The target was 50S ribosomal protein L7ae from Eubacteriales.

Target sequence: MNNAKWLSMLGLARRAGKLAMGHDLALQSVRDGKAQLVLTARNASPRLVREFETAGQKRAKAPRMRALPCTIDEIHFALGYRAGVLTVEDAGFAARIEELLQQEEKEWS

Starting nanobody, numbered sequentially along the chain: EVQLVESGGGLVQAGGSLRLSCVASGIDIEYYILAWYRQPPGNERDWVATIDDGWTLLADSVKGRFTVSRDNAKNTLYLQMNSLEPEDTATYYCWDDDNRIWGQGTLVTVSS

Co-folded model of the target and the binder:
């Protein structure tokens, strides 16, 4: 049985040591220039989302941001951490995860 | 039952090449994202490579020296390792995140 491929790829990125999960680690990831992609839970607060937009804009090269189609509780179940935000710290994983998310969005529309 | 079985490890001199295989059963690898990891002696497992259909990604430490591929007809994942260095000495594992299963591992020893 397969998970959605973007979720499987997130799990693989986590095990590869390429995710920063949760507010403090993800914010440091953006500030340190490690974040290639910022992902927010579907039910992340607007304040949390704006905080990361602002932090990214202070960077010369802002990471892209995308909303996941899953809630904080679903992230907790799938990845083992309760997080409204996470970052992907590898450009290859980030690009592939974005591509897989776009493919899933097309299937839902 | 899902099983992953690695083979192809051995002793090789620095600068040499080796190809590892991971034969899967209980899943059709065409529909899964698979990865290679390695565990150097006395250290934690480190990610080496991931493959998703035609997409592949290698860890920076092995880019340009290693490639990952698969043969769907044989249900087999490969790791081609070239220009081997003593630092590549490790037990190499195949990983399936969806089923949370490791293979038994295959030892690669690179002598100087």
């Amino acid at each position: 049985m397969n998970n959605a491929k973007w979720l499987s790829m997130l799990g693989l990125a986590r095990r590869a040591g390429k995710l920063a999960m949760g507010h403090d680690l993800a914010l440091q990831s953006v500030r340190d220039g490690k974040a290639q992609l910022v992902l927010t839970a579907r039910n992340a607060s607007p304040r949390l989302v704006r905080e990361f937009e602002t932090a990214g804009q202070k960077r010369a090269k802002a990471p892209r941001m995308r909303a996941l189609p899953c809630t904080i509780d679903e992230i907790h179940f799938a990845l083992g951490y309760r997080a409204g935000v996470l970052t992907v710290e590898d450009a290859g994983f980030a690009a592939r995860i974005e591509e897989l998310l776009q493919q899933e969005e097309k299937e839902w529309s | 039952e899902v099983q992953l079985v690695e083979s192809g490890g051995g002793l090789v001199q620095a600068g040499g090449s080796l190809r590892l295989s991971c034969v899967a059963s209980g899943i059709d690898i065409e529909y899964y994202i698979l990865a290679w990891y390695r565990q150097p002696p006395g250290n934690e497992r480190d990610w080496v490579a991931t493959i998703d259909d035609g997409w592949t990604l290698l860890a920076d430490s092995v880019k340009g020296r290693f490639t990952v591929s698969r043969d769907n007809a044989k249900n087999t994942l490969y790791l081609q390792m070239n220009s081997l260095e003593p630092e590549d000495t490790a037990t190499y594992y195949c990983w399936d995140d969806d089923n949370r299963i490791w293979g038994q591992g295959t030892l690669v020893t690179v002598s100087s």

All structures and outcomes here were computed, with each mutation's effect inferred from a predicted complex rather than measured.

Trial 1 combined Y32P, T50N, L57T and D98K. The binder's Tyr32 had rested on target Asn2, Thr50 had grazed Met9, Leu12 and Phe93, Leu57 had covered Gly92 and Phe93, and Asp98 had hydrogen-bonded to Ser8. Predicted binding weakened relative to the starting design. No reliable pose emerged. Added polarity beside a hydrophobic patch may have hurt, but no mutation was isolated.

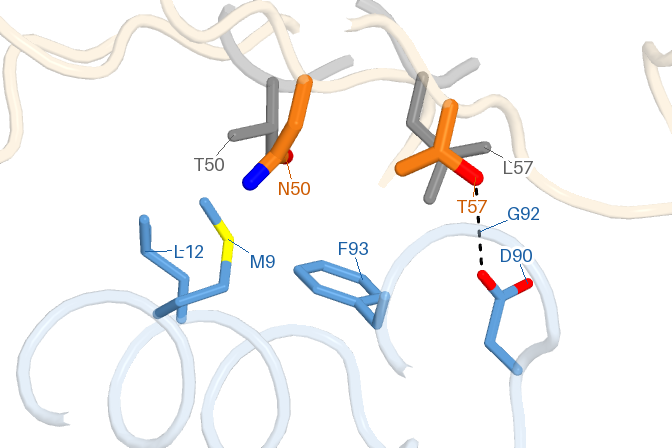
L57T and T50N near target Met9, Leu12, Gly92 and Phe93, with old side chains gray, new ones orange and target residues blue. Dashes in these pictures mark polar contacts in a single prediction; a bond that most other predictions lack is treated as absent in the text.

Trial 2 paired Y32F with W55F. Tyr32 had touched target Asn2, while Trp55 in CDR2 had lain across Met9, Phe93 and Arg96. The variant was predicted to bind far less avidly than the starting design, and its placement was uncertain. Both mutations kept an aromatic ring but removed a hydrogen-bonding group, and Phe55 also offered less surface.

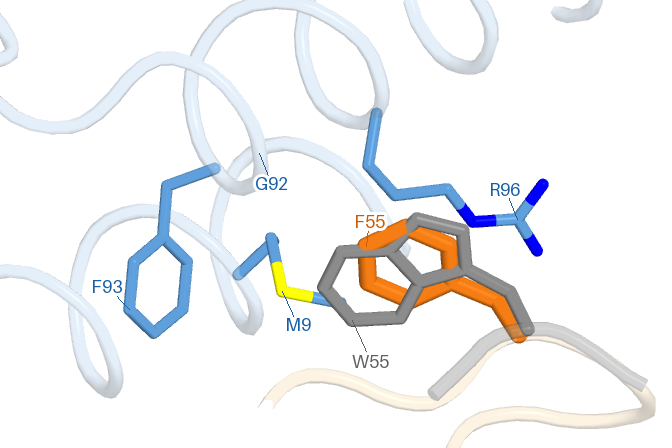
W55F with target Met9, Gly92, Phe93 and Arg96.

Trial 3 made A35L and R100A. Ala35 in CDR1 had just reached target Leu12, and Arg100 in CDR3 had hydrogen-bonded to the backbone of target Ala78. With these in place, the binder fell far short of the starting design in the model. It could not be placed reliably. Crowding by leucine or loss of the arginine's bond could have contributed.

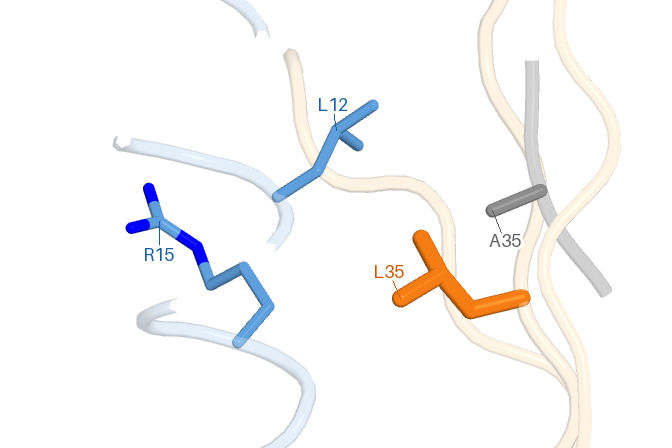
A35L beside target Leu12 and Arg15.

Trial 4 tested L57I alone, at the CDR2 residue covering target Gly92 and Phe93. Computed binding dropped sharply from the starting level, leaving no trustworthy pose. Isoleucine is as hydrophobic as leucine but branches closer to the backbone, so shape probably mattered in this sequence.

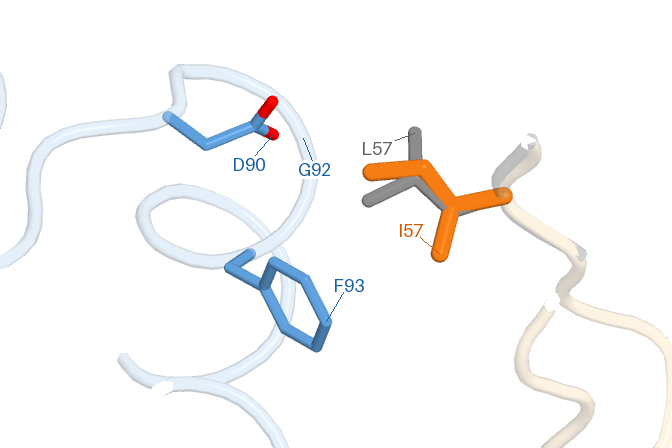
L57I near target Asp90, Gly92 and Phe93.

Trial 5 tested W55F alone, replacing the indole that lay on target Met9, Phe93 and Arg96. The variant was expected to bind much less avidly than the starting design, and its pose was unresolved. The smaller ring may have covered the patch poorly in this setting. This mutation alone could have accounted for trial 2.

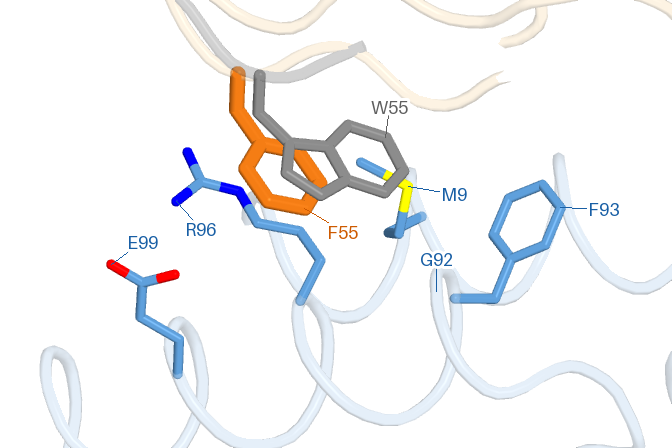
W55F among target Met9, Gly92, Phe93, Arg96 and Glu99.

Trial 6 made D97N in CDR3, where Asp97 had sat against target Gly11 and Leu12. With D97N in place, the binder roughly matched the starting design in predicted binding, and the mutation was not kept. Asn97 still touched Leu12 and hydrogen-bonded to the backbone of Ser8, but binder Ile33 lost target Lys5 and binder Trp102 lost target Arg15. Gains and losses may have cancelled, and the negative charge seemed dispensable.

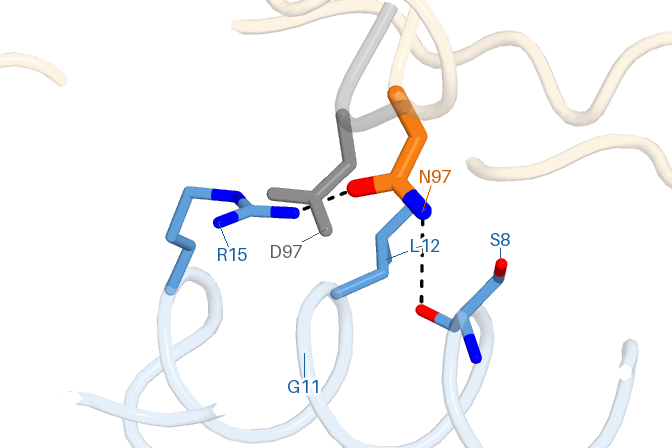
D97N with target Ser8, Gly11, Leu12 and Arg15.

Trial 7 combined A35P, D52M, D97L and R100F. Ala35 had brushed target Leu12, and Asp52 had touched Met9 and formed salt bridges with Lys5 and Arg96. Asp97 had met Gly11 and Leu12, and Arg100 had bonded to the Ala78 backbone. Modelled binding was far weaker than at the start, with no dependable pose. Methionine cannot form salt bridges and proline can disrupt a strand, though neither explanation was tested separately.

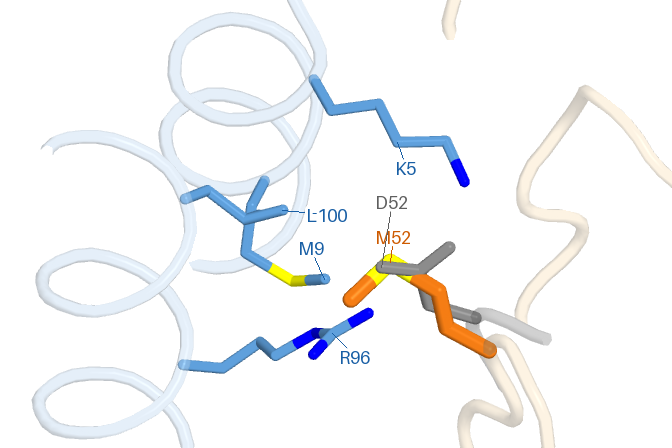
D52M near target Lys5, Met9 and Arg96, with the variant laid onto the earlier design's pose.

Trial 8 combined W55F, L57I, D97Q and N99H. Trp55 had covered target Met9, Phe93 and Arg96, Leu57 had covered Gly92 and Phe93, and Asp97 had met Gly11 and Leu12. Asn99 had made no lasting contact. The variant was predicted to bind more avidly than the starting design and became the best design so far.

Phe55 rested on Arg96, Ile57 retained Gly92 and Phe93, Gln97 lay against Ser8 and Leu12, and His99 stayed free. Binder Ile33 traded target Lys5 for Ser8, and Thr50 settled against Met9, while Arg100 lost its bond to Ala78 and Trp102 left Arg15. Since W55F and L57I had each done badly alone, their effects evidently depended on context. A small repacking may have accommodated them, but no single mutation could be credited.

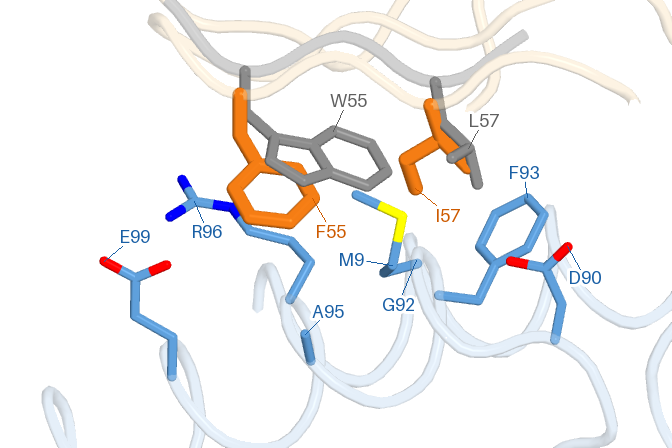
W55F and L57I with target Met9, Gly92, Phe93 and Arg96.

Trial 9 made D28T and Y31H in CDR1. Asp28 had no persistent contact, and Tyr31 by then only skimmed target Lys5. With both in place, the binder was predicted to outbind the best design so far, and both were carried forward. Thr28 remained free, His31 made a backbone hydrogen bond with Lys5, and binder Asp53 gained salt bridges to Lys5 and Arg96. The pair may have helped indirectly, by bringing CDR2's acidic side chains into better register with these basic residues.

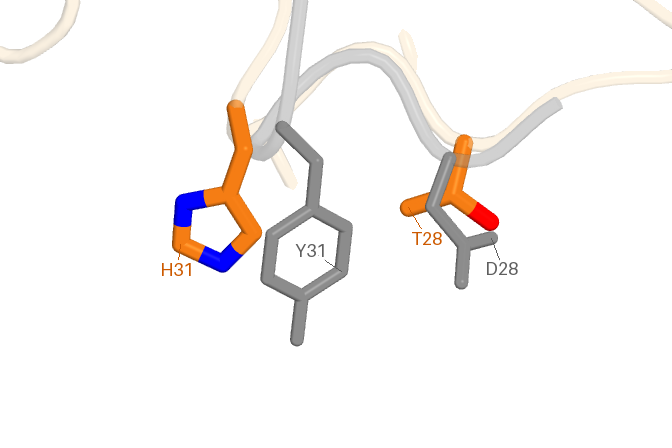
Y31H and D28T, with no target residue close enough to be drawn.

Trial 10 paired H31E with T50F. His31 had made the backbone bond with target Lys5, and Thr50 had nestled against Met9 and Leu12. Predicted binding weakened greatly relative to the best design so far, and no clear pose formed. Phenylalanine may have been too bulky for the threonine's space, although the glutamate could also have contributed.

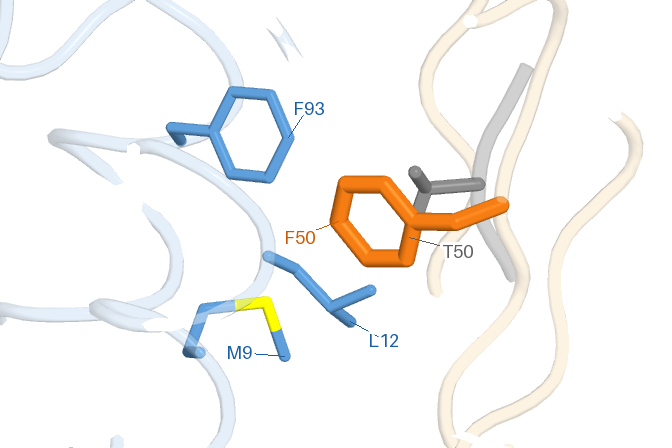
T50F beside target Met9, Leu12 and Phe93.

Trial 11 tested I57V, trimming the side chain that rested on target Gly92 and Phe93. The variant was expected to bind far less avidly than the best design so far, and the model could not settle its position. Glycine leaves a helix surface exposed, and valine perhaps lacked the reach to cover it together with the neighboring ring.

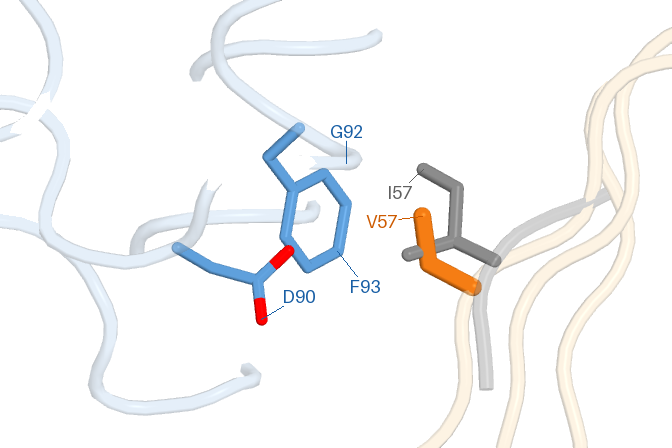
I57V near target Asp90, Gly92 and Phe93.

Trial 12 combined I33W, D52N, D53N and I57V. Ile33 had lain on target Ser8 and Met9, both aspartates had paired with Lys5 and Arg96, Asp52 had also touched Met9, and Ile57 had covered Gly92 and Phe93. So mutated, the binder fell far below the best design so far in the model, without a credible pose. Neutralizing the aspartates plausibly hurt, but I57V had already caused a large drop alone.

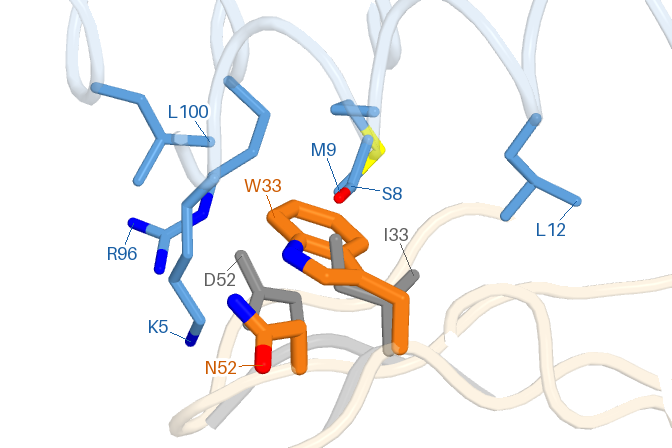
I33W and D52N near target Lys5, Ser8, Met9 and Arg96, with the variant laid onto the earlier design's pose.

Trial 13 made T50P and D53A. Thr50 had touched target Met9 and Leu12, and Asp53 had bridged to Lys5 and Arg96. Computed binding was much weaker than for the best design so far, and the arrangement of the chains was uncertain. Proline may have distorted the strand, and alanine removed a charge partner. The two effects could not be separated.

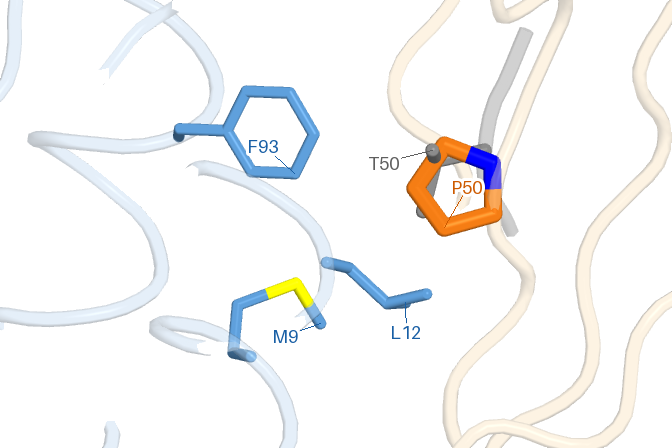
T50P with target Met9, Leu12 and Phe93.

Trial 14 tested Y32D in CDR1, where Tyr32 no longer had a steady contact. The variant was predicted to bind more avidly than the best design so far and replaced it. Asp32 made no steady contact either, and binder Asp98 lost its hydrogen bond to target Ser8, so the contacts did not explain the gain. A change in loop shape or longer-range attraction to the target's basic residues was possible.

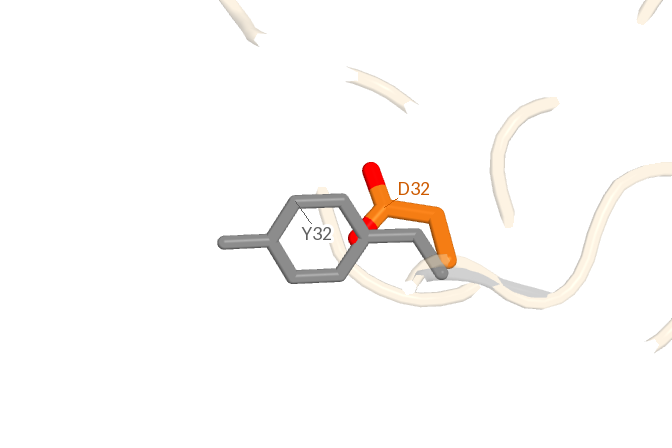
Y32D, with no target residue near enough to be drawn.

Trial 15 combined I33F, D52K, I57L and D98Y. Ile33 had rested on target Ser8 and Met9, Asp52 had touched Met9 and paired with Lys5 and Arg96, Ile57 had covered Gly92 and Phe93, and Asp98 had grazed Ser8. With these in place, the binder was modelled to underperform the best design so far by a wide margin. No reliable pose remained. A lysine facing Lys5 and Arg96 would be repelled, making it a plausible but unisolated cause.

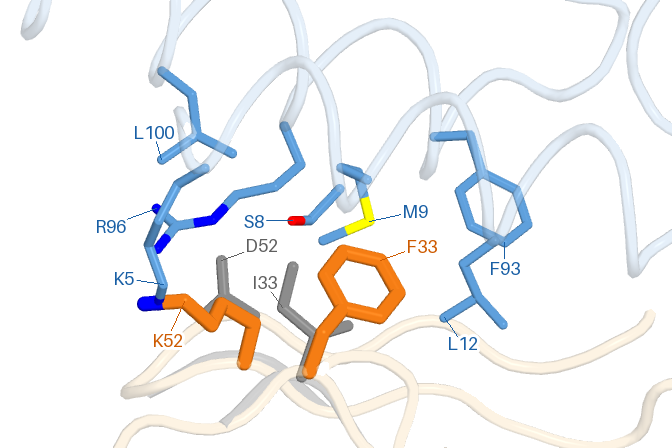
I33F and D52K near target Lys5, Ser8, Met9 and Arg96, with the variant laid onto the earlier design's pose.

Trial 16 made H31Q, where His31 by then only brushed target Lys5. Predicted binding was essentially unchanged from the best design so far, and histidine was retained. Gln31 brushed Lys5 in the same way, suggesting that this peripheral position accepted either polar side chain.

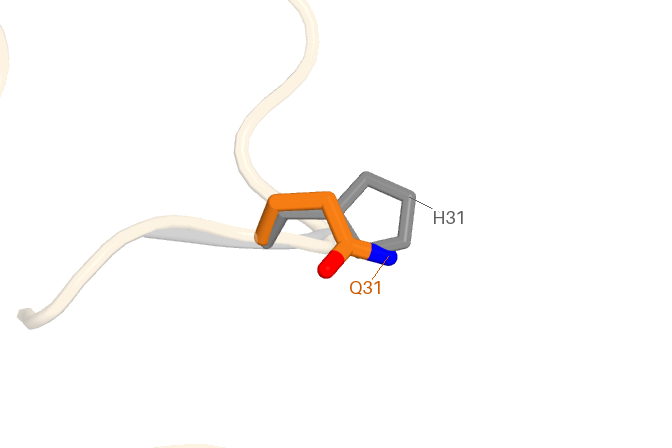
H31Q, with no target residue close enough to be drawn.

Trial 17 combined I33V, D52S, F55Q and I57W. Ile33 had touched target Ser8 and Met9, Asp52 had engaged Lys5, Met9 and Arg96, Phe55 had leaned on Arg96, and Ile57 had covered Gly92 and Phe93. The variant was expected to bind far less avidly than the best design so far, and it had no convincing pose. Lost charge, a lost ring at position 55 and altered packing could each have contributed.

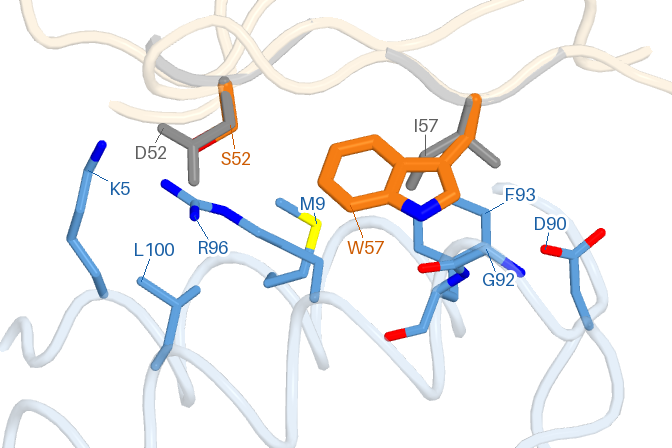
I57W and D52S near target Lys5, Gly92, Phe93 and Arg96, with the variant laid onto the earlier design's pose.

Trial 18 tested W95R in CDR3, where Trp95 had lain against target Arg15. With W95R in place, the binder was predicted to underperform the best design so far. Arg95 found no steady partner. Binder Ile33 lost target Ser8, and Ala35 and Tyr37 lost Leu12, although His31 regained its backbone bond with Lys5 and Phe55 reached Met9 and Gly92. An indole suits an arginine's flat, charged group, whereas another arginine probably repelled it and shifted the binder.

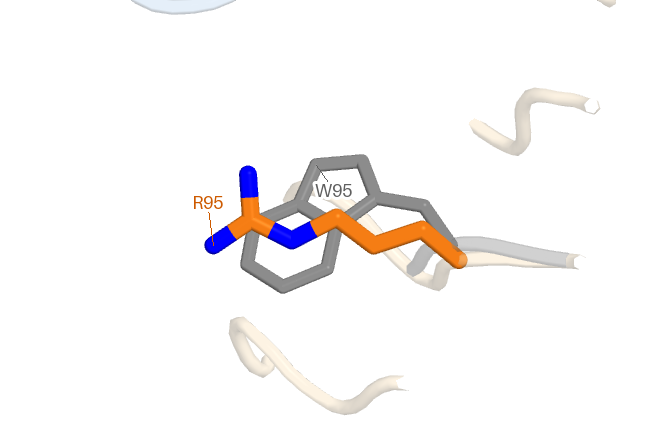
W95R, with the old binder laid onto the new pose and no target residue close enough to be drawn.

Trial 19 made Q97L, where Gln97 had rested against target Ser8 and Leu12. Modelled binding fell steeply relative to the best design so far, and no dependable pose was found. Aspartate, asparagine and glutamine had all been accommodated here, so the site probably preferred a polar tip near Ser8 and the helix backbone, despite the adjacent Leu12.

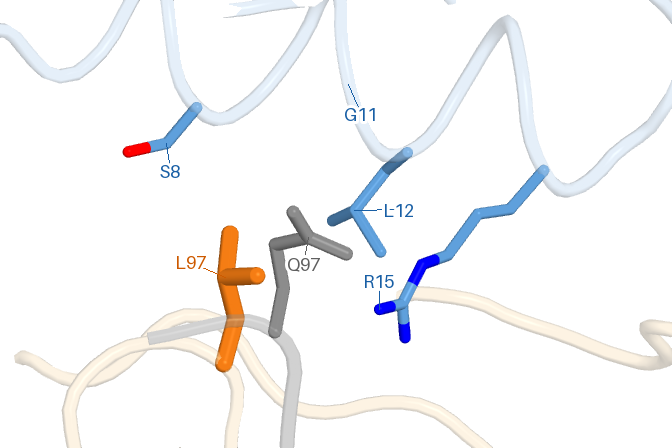
Q97L among target Ser8, Gly11, Leu12 and Arg15.

The best design overall came from trial 14 and carried D28T, Y31H, Y32D, W55F, L57I, D97Q and N99H. It was predicted to bind far better than the start, with a confidently modelled interface.

Final sequence: EVQLVESGGGLVQAGGSLRLSCVASGITIEHDILAWYRQPPGNERDWVATIDDGFTILADSVKGRFTVSRDNAKNTLYLQMNSLEPEDTATYYCWDQDHRIWGQGTLVTVSS

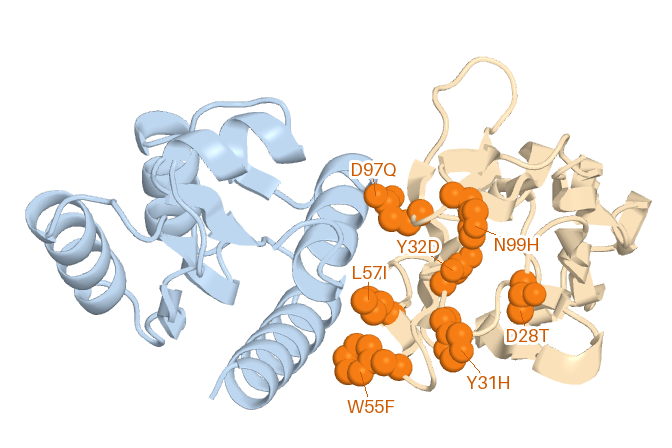
The whole final complex, with the target pale blue, the binder pale orange and side chains that differ from the start as orange spheres.

Against this target, the predictions favored a binder that covered the hydrophobic helix surfaces and met their basic residues with acids or aromatic rings. Binder Asp52 and Asp53 paired with target Lys5 and Arg96, while Phe55 leaned on Arg96. Trp95 and framework Tyr37 lay against target Arg15, and framework Trp47 covered Ala16, Lys18 and Phe93. Compact side chains at binder Ile33, Ala35 and Thr50 fitted the stretch formed by target Ser8, Met9 and Leu12, with polar Gln97 alongside. Ile57 covered target Gly92 and Phe93. Polar residues were favored at the peripheral binder positions 31 and 32, for less clear reasons.

The clearest things to avoid in these predictions were valine at binder position 57, arginine at 95 and leucine at 97. Removing the charge at 52 or 53, or placing bulky residues or proline at 33, 35 or 50, also looked unfavorable, but only in combinations. Phe55 and Ile57 were favored only in the company of Gln97 and His99, so even conservative mutations needed judging in their full sequence context.